Designing an antibody against phosphoribosyl-AMP cyclohydrolase

The binder covers a surface of bacterial phosphoribosyl-AMP cyclohydrolase made of a lysine-rich helical face, the strands beside it and nearby loops. It is an antibody Fv, numbered sequentially along each chain rather than by an antibody scheme. All structures and changes in binding here are predictions, not measurements.

Target sequence: MISEQEVLEAQKEWAYHIINIGKLYLKKGNYKAEAKNFVSNLYAYEISNVLFKPTLGSKKQFRYDFEDALSYFIGGSVKEDKGFAIKPWKQIRFGQRKFIILEQIALVMGNYYFLETGQKKEIKVEYTFGYIKNNSGKLLINLHHSSLPYKNDFIN

Starting design: VH: QVQLQQSGAELARPGASVKLSCKASGYTSIHDEFNWVKQRTGQGLEWIGEISPYFGNAYYNEKFKGKATLTADKSSSTAYMQLSSLTSEDSAVYFCTRITVILDENDEPSDYWGQGTLVTVSA VL: QAVVTQESALTTSPGETVTLTCRSSTGVDISKYFVNWVQEKPDHLFTGLIGGTSNRLPGVPARFSGSLIGDKAALTITGAQTEDEAIYFCALDLLISWVFGGGTKLTVL

Modelled complex:
């Protein structure tokens, strides 16, 4: 059975890994190994389909496999990727959120706010996370949709 | 409110080692980071390094590599700093601070400081 | 390595406005990073004043404010009080390291 508290902790874990990967990148440490551990331990690619549409994915919008997800976070196999985690980020803040908790799945939707090192203004981003439990009872991400709020940039 | 309680004063001989502790109480998170700062009499503050209780890894000011070793116990929200091969240059007050980098909607960023630990190295 | 400098000492009087500054001498653009301000009173009593360059920390009197003035970070005390006599440090937060200034001794006569 999944609780809201477990989902809150899973979201904090996700955010802290993002910050740590960026710190390792700046220190010229093994950020690639940390990013591999992050994706393999927090995303459900080994046990289910994962529906991942990250904010900055434009040409390859969907990251249905491990390598494409890893490329999003640190760059690599997908040419457009600059590495979301190696921006790097100084701080991540979660805003108000809503949950749908079912027996086998949890969904959460809300905003997170990313503060880039050397900037004073947060970037507001929307998310939906979906979670399932693995055999050891750990929550893994099987749905992650992330986008910027709508901008009135429509020109046709 | 978070409070940082540091261990008591240390008196040591040259060449010895000491291990200082910093325990967080109140609201605590294993995702927060501890920092250590040195203040020597008549000199300013020097950042020694930081440690993540969650990852267990530490980052050091180059000046303190080999001198300071940072560890943490995430279950007790306690950070440790060991100072080795002590000399008179290591006589100082040592502070820990804690920074929150993952925030919820109602959280405010904050820097908490411990009360300091005096280390005296004398022959 | 970044180097941060502060005035070594300043003197003011009760009721006066005084501004302490904090600048990089090594080309780091201090306006792009967070600067924290910390007050030290006798017996190593440290109190955080300003975080994130301009955010007054909880419990800090309203007479303390943080800002940027040109390429410097500034701590302004509007209406200084005798109890404000202290040493004030700025700290530049570079994400993976901190750099402190040398501290400003403020005397209130």

Each variant is compared with the parent, meaning the best design up to that point.

1. Problem: Does heavy-chain Glu33Asp make a better or a worse binder? Solution: Neither; predicted binding stays comparable. The shorter CDR-H1 acid keeps the hydrogen bond to target Tyr16 and the salt bridge to target Lys23, which may be why losing its packing on the tyrosine costs little. The parent stays.

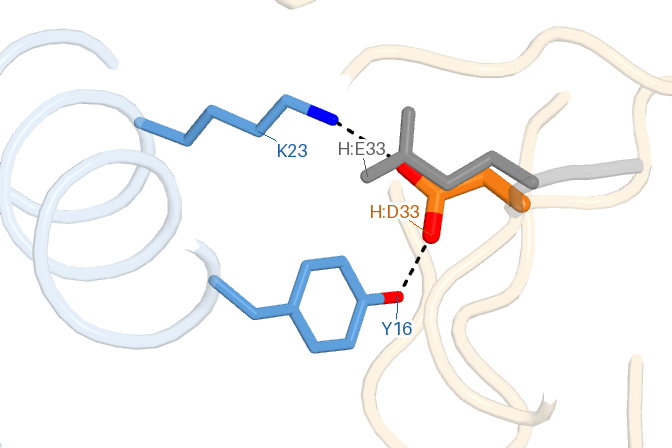
Heavy-chain Glu33Asp beside target Tyr16 and Lys23, with the old side chain gray, the new one orange and target residues blue. Throughout, dashed lines are the polar contacts of just the one model drawn; the text follows the consensus of the predictions, so the two can differ.

2. Problem: If built, would light-chain Asp93Trp beat the parent? Solution: Probably not; they are predicted to be even. The CDR-L3 aspartate forms a salt bridge with target Lys90, whereas tryptophan only grazes it. That charge pair appears dispensable, and the parent stays.

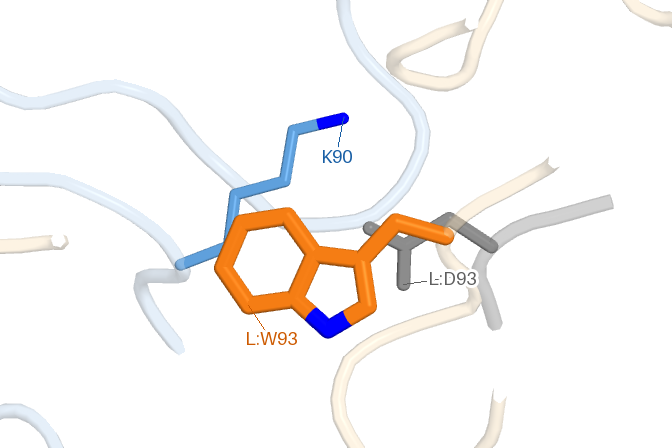
Light-chain Asp93Trp beside target Lys90.

3. Problem: Would you expect light-chain Ile96Arg to destabilise the complex? Solution: Yes, the predicted loss is large. The CDR-L3 isoleucine rests against target Lys23, Leu26 and Lys27. The variant cannot be placed reliably, so its contacts are unknown, but a positive charge plausibly suits these lysines poorly. Isoleucine stays.

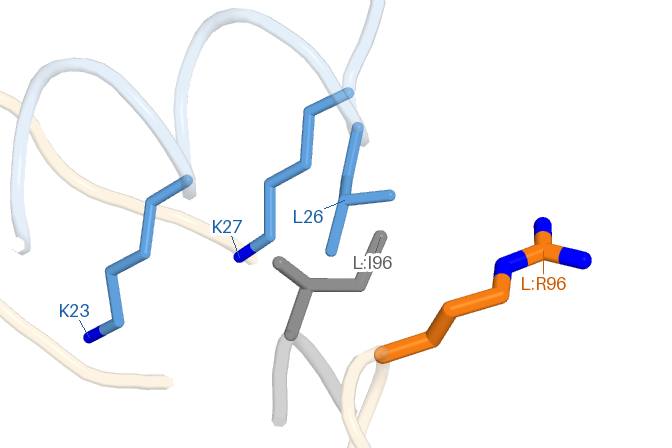
Light-chain Ile96Arg with target Lys23, Leu26 and Lys27.

4. Problem: Is the heavy-chain Tyr59Trp variant a stronger binder than the parent? Solution: No, it is modelled as equivalent. The larger CDR-H2 ring still lies against target Lys23 and Lys27 and also reaches Leu24. The added contact brings no clear benefit, so the parent stays.

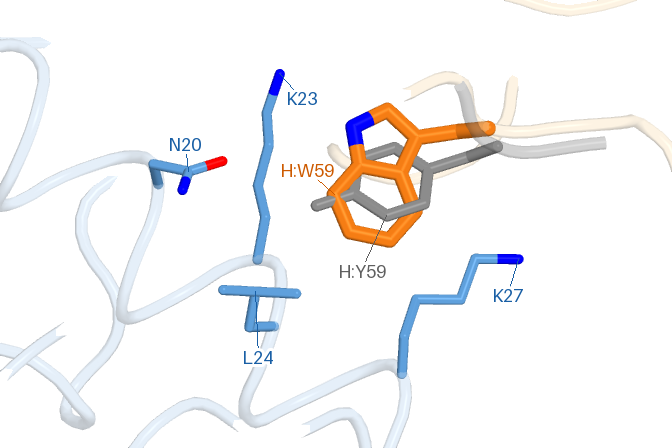
Heavy-chain Tyr59Trp with target Asn20, Lys23, Leu24 and Lys27.

5. Problem: What is the likely effect of heavy-chain Glu33Val + Glu50Tyr? Solution: A large predicted loss in binding. Both glutamates, in CDR-H1 and CDR-H2, pair with target Lys23, and the first also hydrogen-bonds to target Tyr16. No dependable structure emerges for the variant. Removing both acids may leave the lysine without a partner, though neither substitution can be blamed individually. Both are dropped.

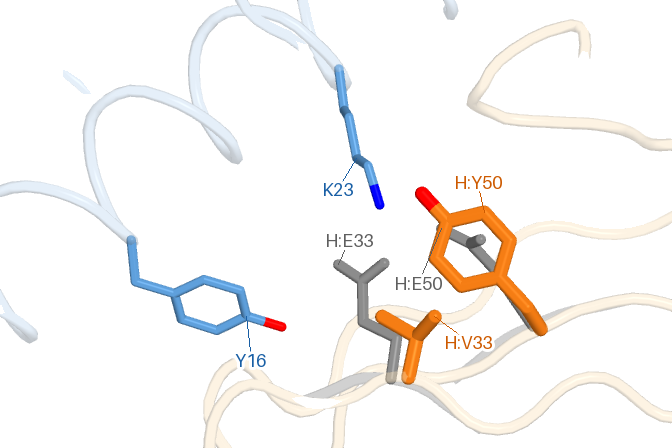
Heavy-chain Glu33Val + Glu50Tyr laid onto the parent's pose, with target Tyr16 and Lys23.

6. Problem: Does heavy-chain Glu50Asp + Asn57Tyr make a better or a worse binder? Solution: A worse one, by prediction. In CDR-H2, the new tyrosine meets target Leu24 and hydrogen-bonds to Glu34, where asparagine only brushes the surface. The shortened acid, however, loses its salt bridge to target Lys23. That loss may outweigh the gains, although the two effects are not separated. The parent stays.

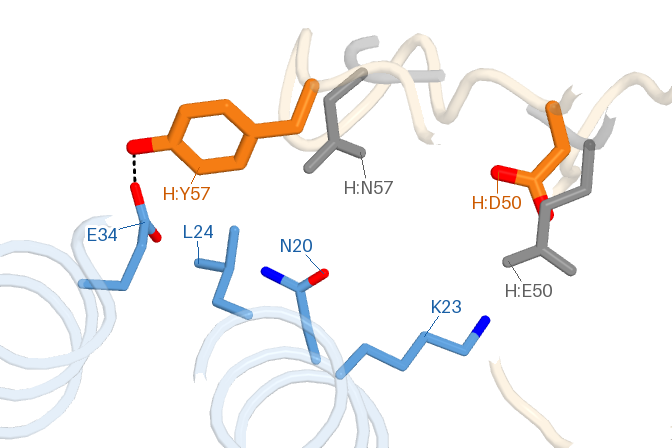
Heavy-chain Glu50Asp + Asn57Tyr with target Asn20, Lys23, Leu24 and Glu34.

7. Problem: If built, would heavy-chain Leu103Met beat the parent? Solution: Probably not; a tie is expected. Either CDR-H3 residue lies against target Gln91 and Arg93 and forms backbone hydrogen bonds with target Ile92 and Phe94. Such main-chain pairing probably tolerates a similar hydrophobic side chain. Leucine stays.

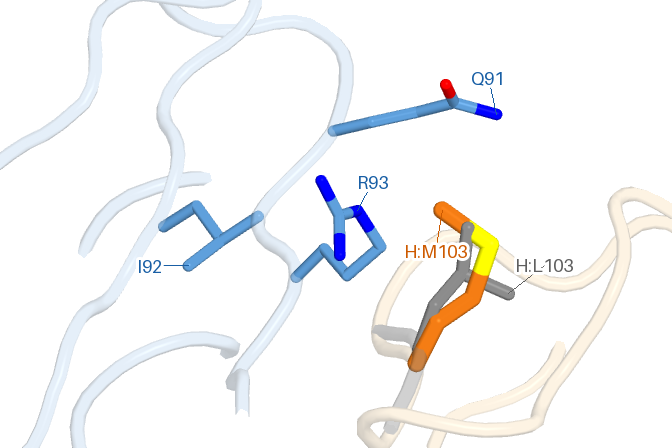
Heavy-chain Leu103Met with target Gln91, Ile92 and Arg93.

8. Problem: Would you expect heavy-chain His31Tyr + Glu33Asp to destabilise the complex? Solution: No, it is predicted to be stabilised. In CDR-H1, tyrosine covers target Lys12, Glu13 and Tyr16 just as histidine does, and aspartate retains the links to target Tyr16 and Lys23. Since the aspartate alone is neutral in variant 1, the gain probably comes from the larger ring or from the combination; the contacts do not show why. This variant becomes the parent.

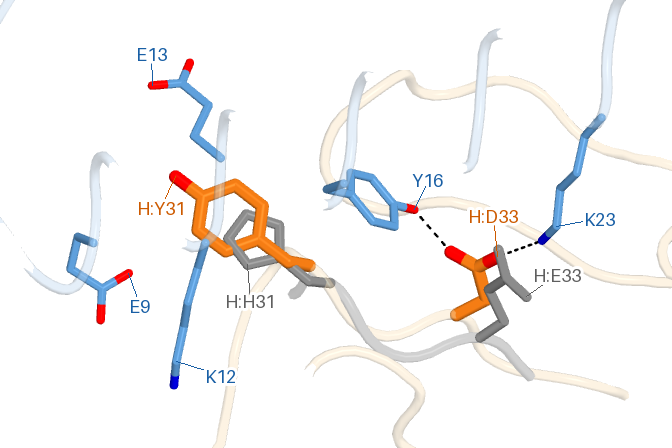
Heavy-chain His31Tyr + Glu33Asp with target Lys12, Glu13, Tyr16 and Lys23.

9. Problem: Is the heavy-chain Ile102Val variant a stronger binder than the parent? Solution: No, computed binding is equivalent. Valine preserves this CDR-H3 residue's contacts with target Lys12, Ala15, Tyr16 and Phe94, suggesting that isoleucine's extra carbon contributes little. The parent stays.

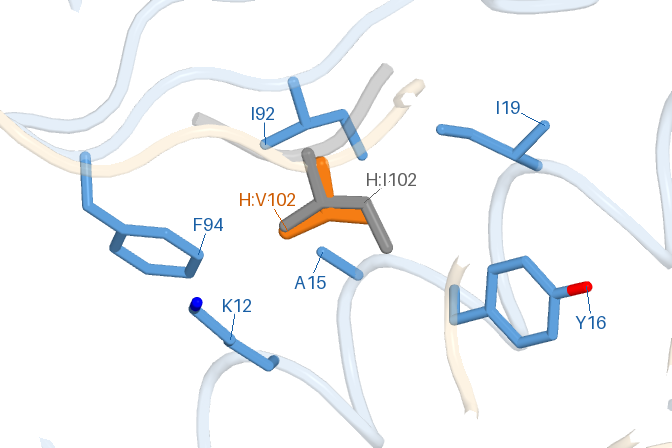
Heavy-chain Ile102Val with target Lys12, Ala15, Tyr16 and Phe94.

10. Problem: What is the likely effect of heavy-chain Ser52Trp? Solution: Binding is predicted to fall sharply. The small CDR-H2 serine hydrogen-bonds to target Tyr16. Tryptophan trades that bond for contact with target Tyr16, Ile19, Asn20 and Lys23, while heavy-chain Asp33 loses both its hydrogen bond and its salt bridge. The bulk seems to break up a polar network. Serine stays.

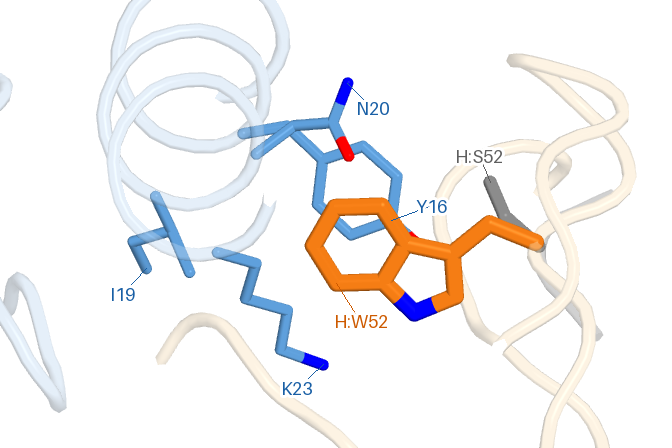
Heavy-chain Ser52Trp with target Tyr16, Ile19, Asn20 and Lys23.

11. Problem: Does light-chain Phe34Leu make a better or a worse binder? Solution: Neither; modelled binding is comparable. In CDR-L1, leucine keeps phenylalanine's contact with target Lys90 but loses the one with target Leu115, which therefore seems minor. The parent stays.

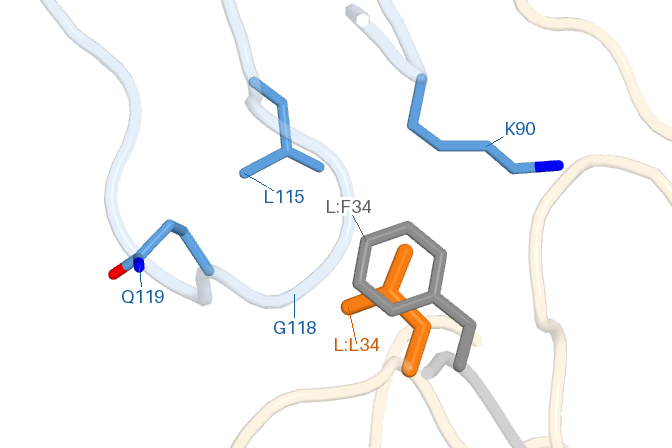
Light-chain Phe34Leu with target Lys90 and Leu115.

12. Problem: If built on the current parent, would heavy-chain Tyr59Trp beat it? Solution: Most likely, yes; predicted binding improves. Both rings lie against target Lys23 and Lys27, and the broader indole may cover their hydrocarbon stems better. The same substitution is neutral in variant 4, so its value may depend on the intervening CDR-H1 changes, though the contacts do not explain how. Tryptophan is carried forward.

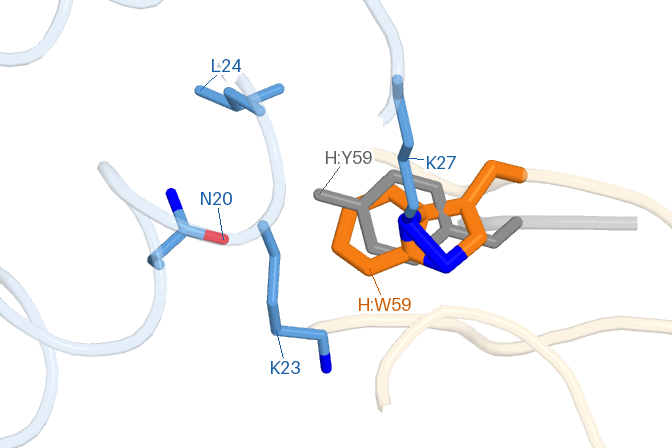
Heavy-chain Tyr59Trp beside target Asn20, Lys23, Leu24 and Lys27.

13. Problem: Would you expect light-chain Ser31Glu to destabilise the complex? Solution: No, predicted stability stays about the same. The CDR-L1 serine has no lasting contact, and glutamate only skims target Lys120, apparently too loosely for the opposite charges to help. The parent stays.

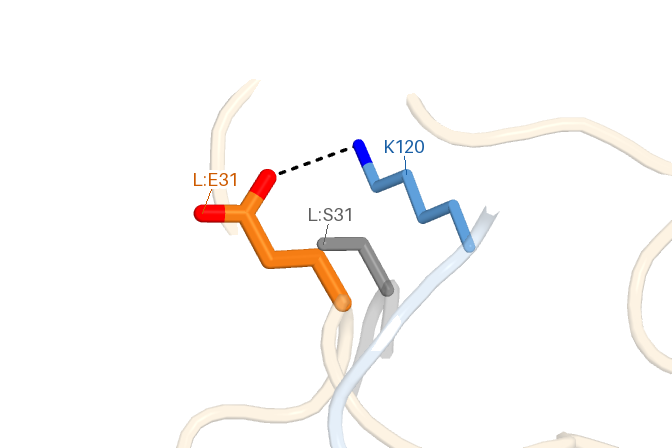
Light-chain Ser31Glu beside target Lys120.

14. Problem: Is the heavy-chain Glu105Val variant a stronger binder than the parent? Solution: Yes, it is predicted to be stronger. This CDR-H3 residue keeps its backbone bond to target Phe94 and its packing on target Gly95 and Gln96, but loses a hydrogen bond to the latter's backbone. Valine favors extended backbones, which may suit pairing with the target strand. Other contacts shift too: heavy-chain Ile102 gains target Gln91 and Arg93, and heavy-chain Asp33 loses its salt bridge to target Lys23, so the cause is uncertain. Valine is carried forward.

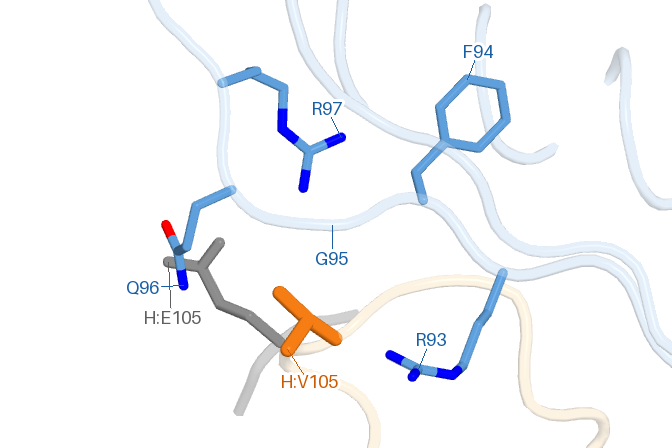
Heavy-chain Glu105Val with target Phe94, Gly95 and Gln96.

15. Problem: What is the likely effect of heavy-chain Phe55Leu? Solution: No real change is predicted. The CDR-H2 phenylalanine touches target Tyr16, His17, Asn20 and Glu34. Leucine retains only target Tyr16 and Asn20, which appears sufficient. The parent stays.

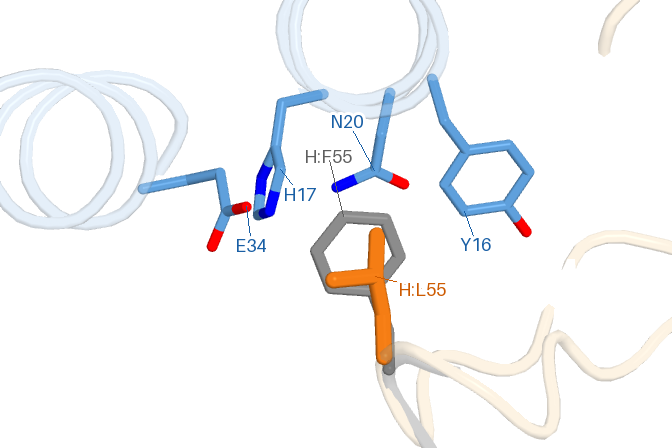
Heavy-chain Phe55Leu with target Tyr16, His17, Asn20 and Glu34.

16. Problem: If built, would light-chain Ser31Ala + Lys32Arg beat the parent? Solution: Probably not; they are computed to be even. In CDR-L1, alanine, like serine, scarcely reaches target Lys120. Arginine keeps lysine's backbone hydrogen bond to target Lys90 and its contact with target Gly118, consistent with a conservative exchange. The parent stays.

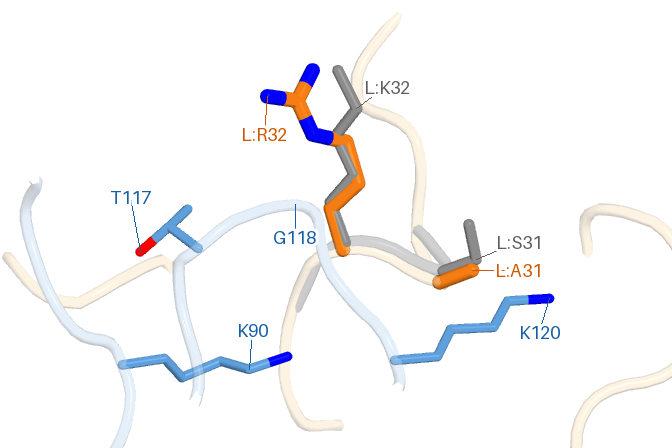
Light-chain Ser31Ala + Lys32Arg with target Lys90, Gly118 and Lys120.

The best design is variant 14, which carries heavy-chain His31Tyr + Glu33Asp + Tyr59Trp + Glu105Val and the original light chain. It is predicted to bind far better than the starting design.

Final design: VH: QVQLQQSGAELARPGASVKLSCKASGYTSIYDDFNWVKQRTGQGLEWIGEISPYFGNAWYNEKFKGKATLTADKSSSTAYMQLSSLTSEDSAVYFCTRITVILDVNDEPSDYWGQGTLVTVSA VL: QAVVTQESALTTSPGETVTLTCRSSTGVDISKYFVNWVQEKPDHLFTGLIGGTSNRLPGVPARFSGSLIGDKAALTITGAQTEDEAIYFCALDLLISWVFGGGTKLTVL

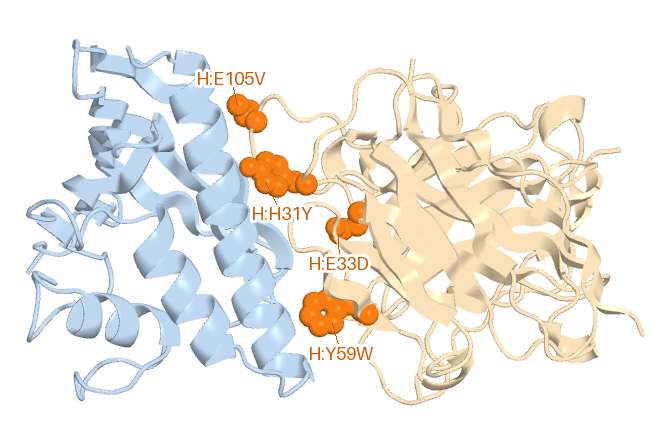
The final complex, with the target pale blue, the binder pale orange and side chains that differ from the start as orange spheres.

On the target helix, the predictions favor a compact polar group around Tyr16 and Lys23: an acid at heavy-chain 33, a small hydrogen-bonding serine at heavy-chain 52, and a glutamate at heavy-chain 50 long enough to reach the lysine. Around this group they favor broad aromatics, with tyrosine at heavy-chain 31 (tested only with heavy-chain Asp33) and, in that setting, tryptophan at heavy-chain 59. Nonpolar isoleucine suits light-chain 96.

Along the target strand, they favor backbone pairing by CDR-H3, with hydrophobic side chains at heavy-chain 102 and 103 and valine at heavy-chain 105. The substitutions tried in CDR-L1 and at light-chain 93 make little difference. The predictions argue against bulk at heavy-chain 52, arginine at light-chain 96, and combinations that shorten or remove the acid at heavy-chain 50, even when new contacts appear nearby.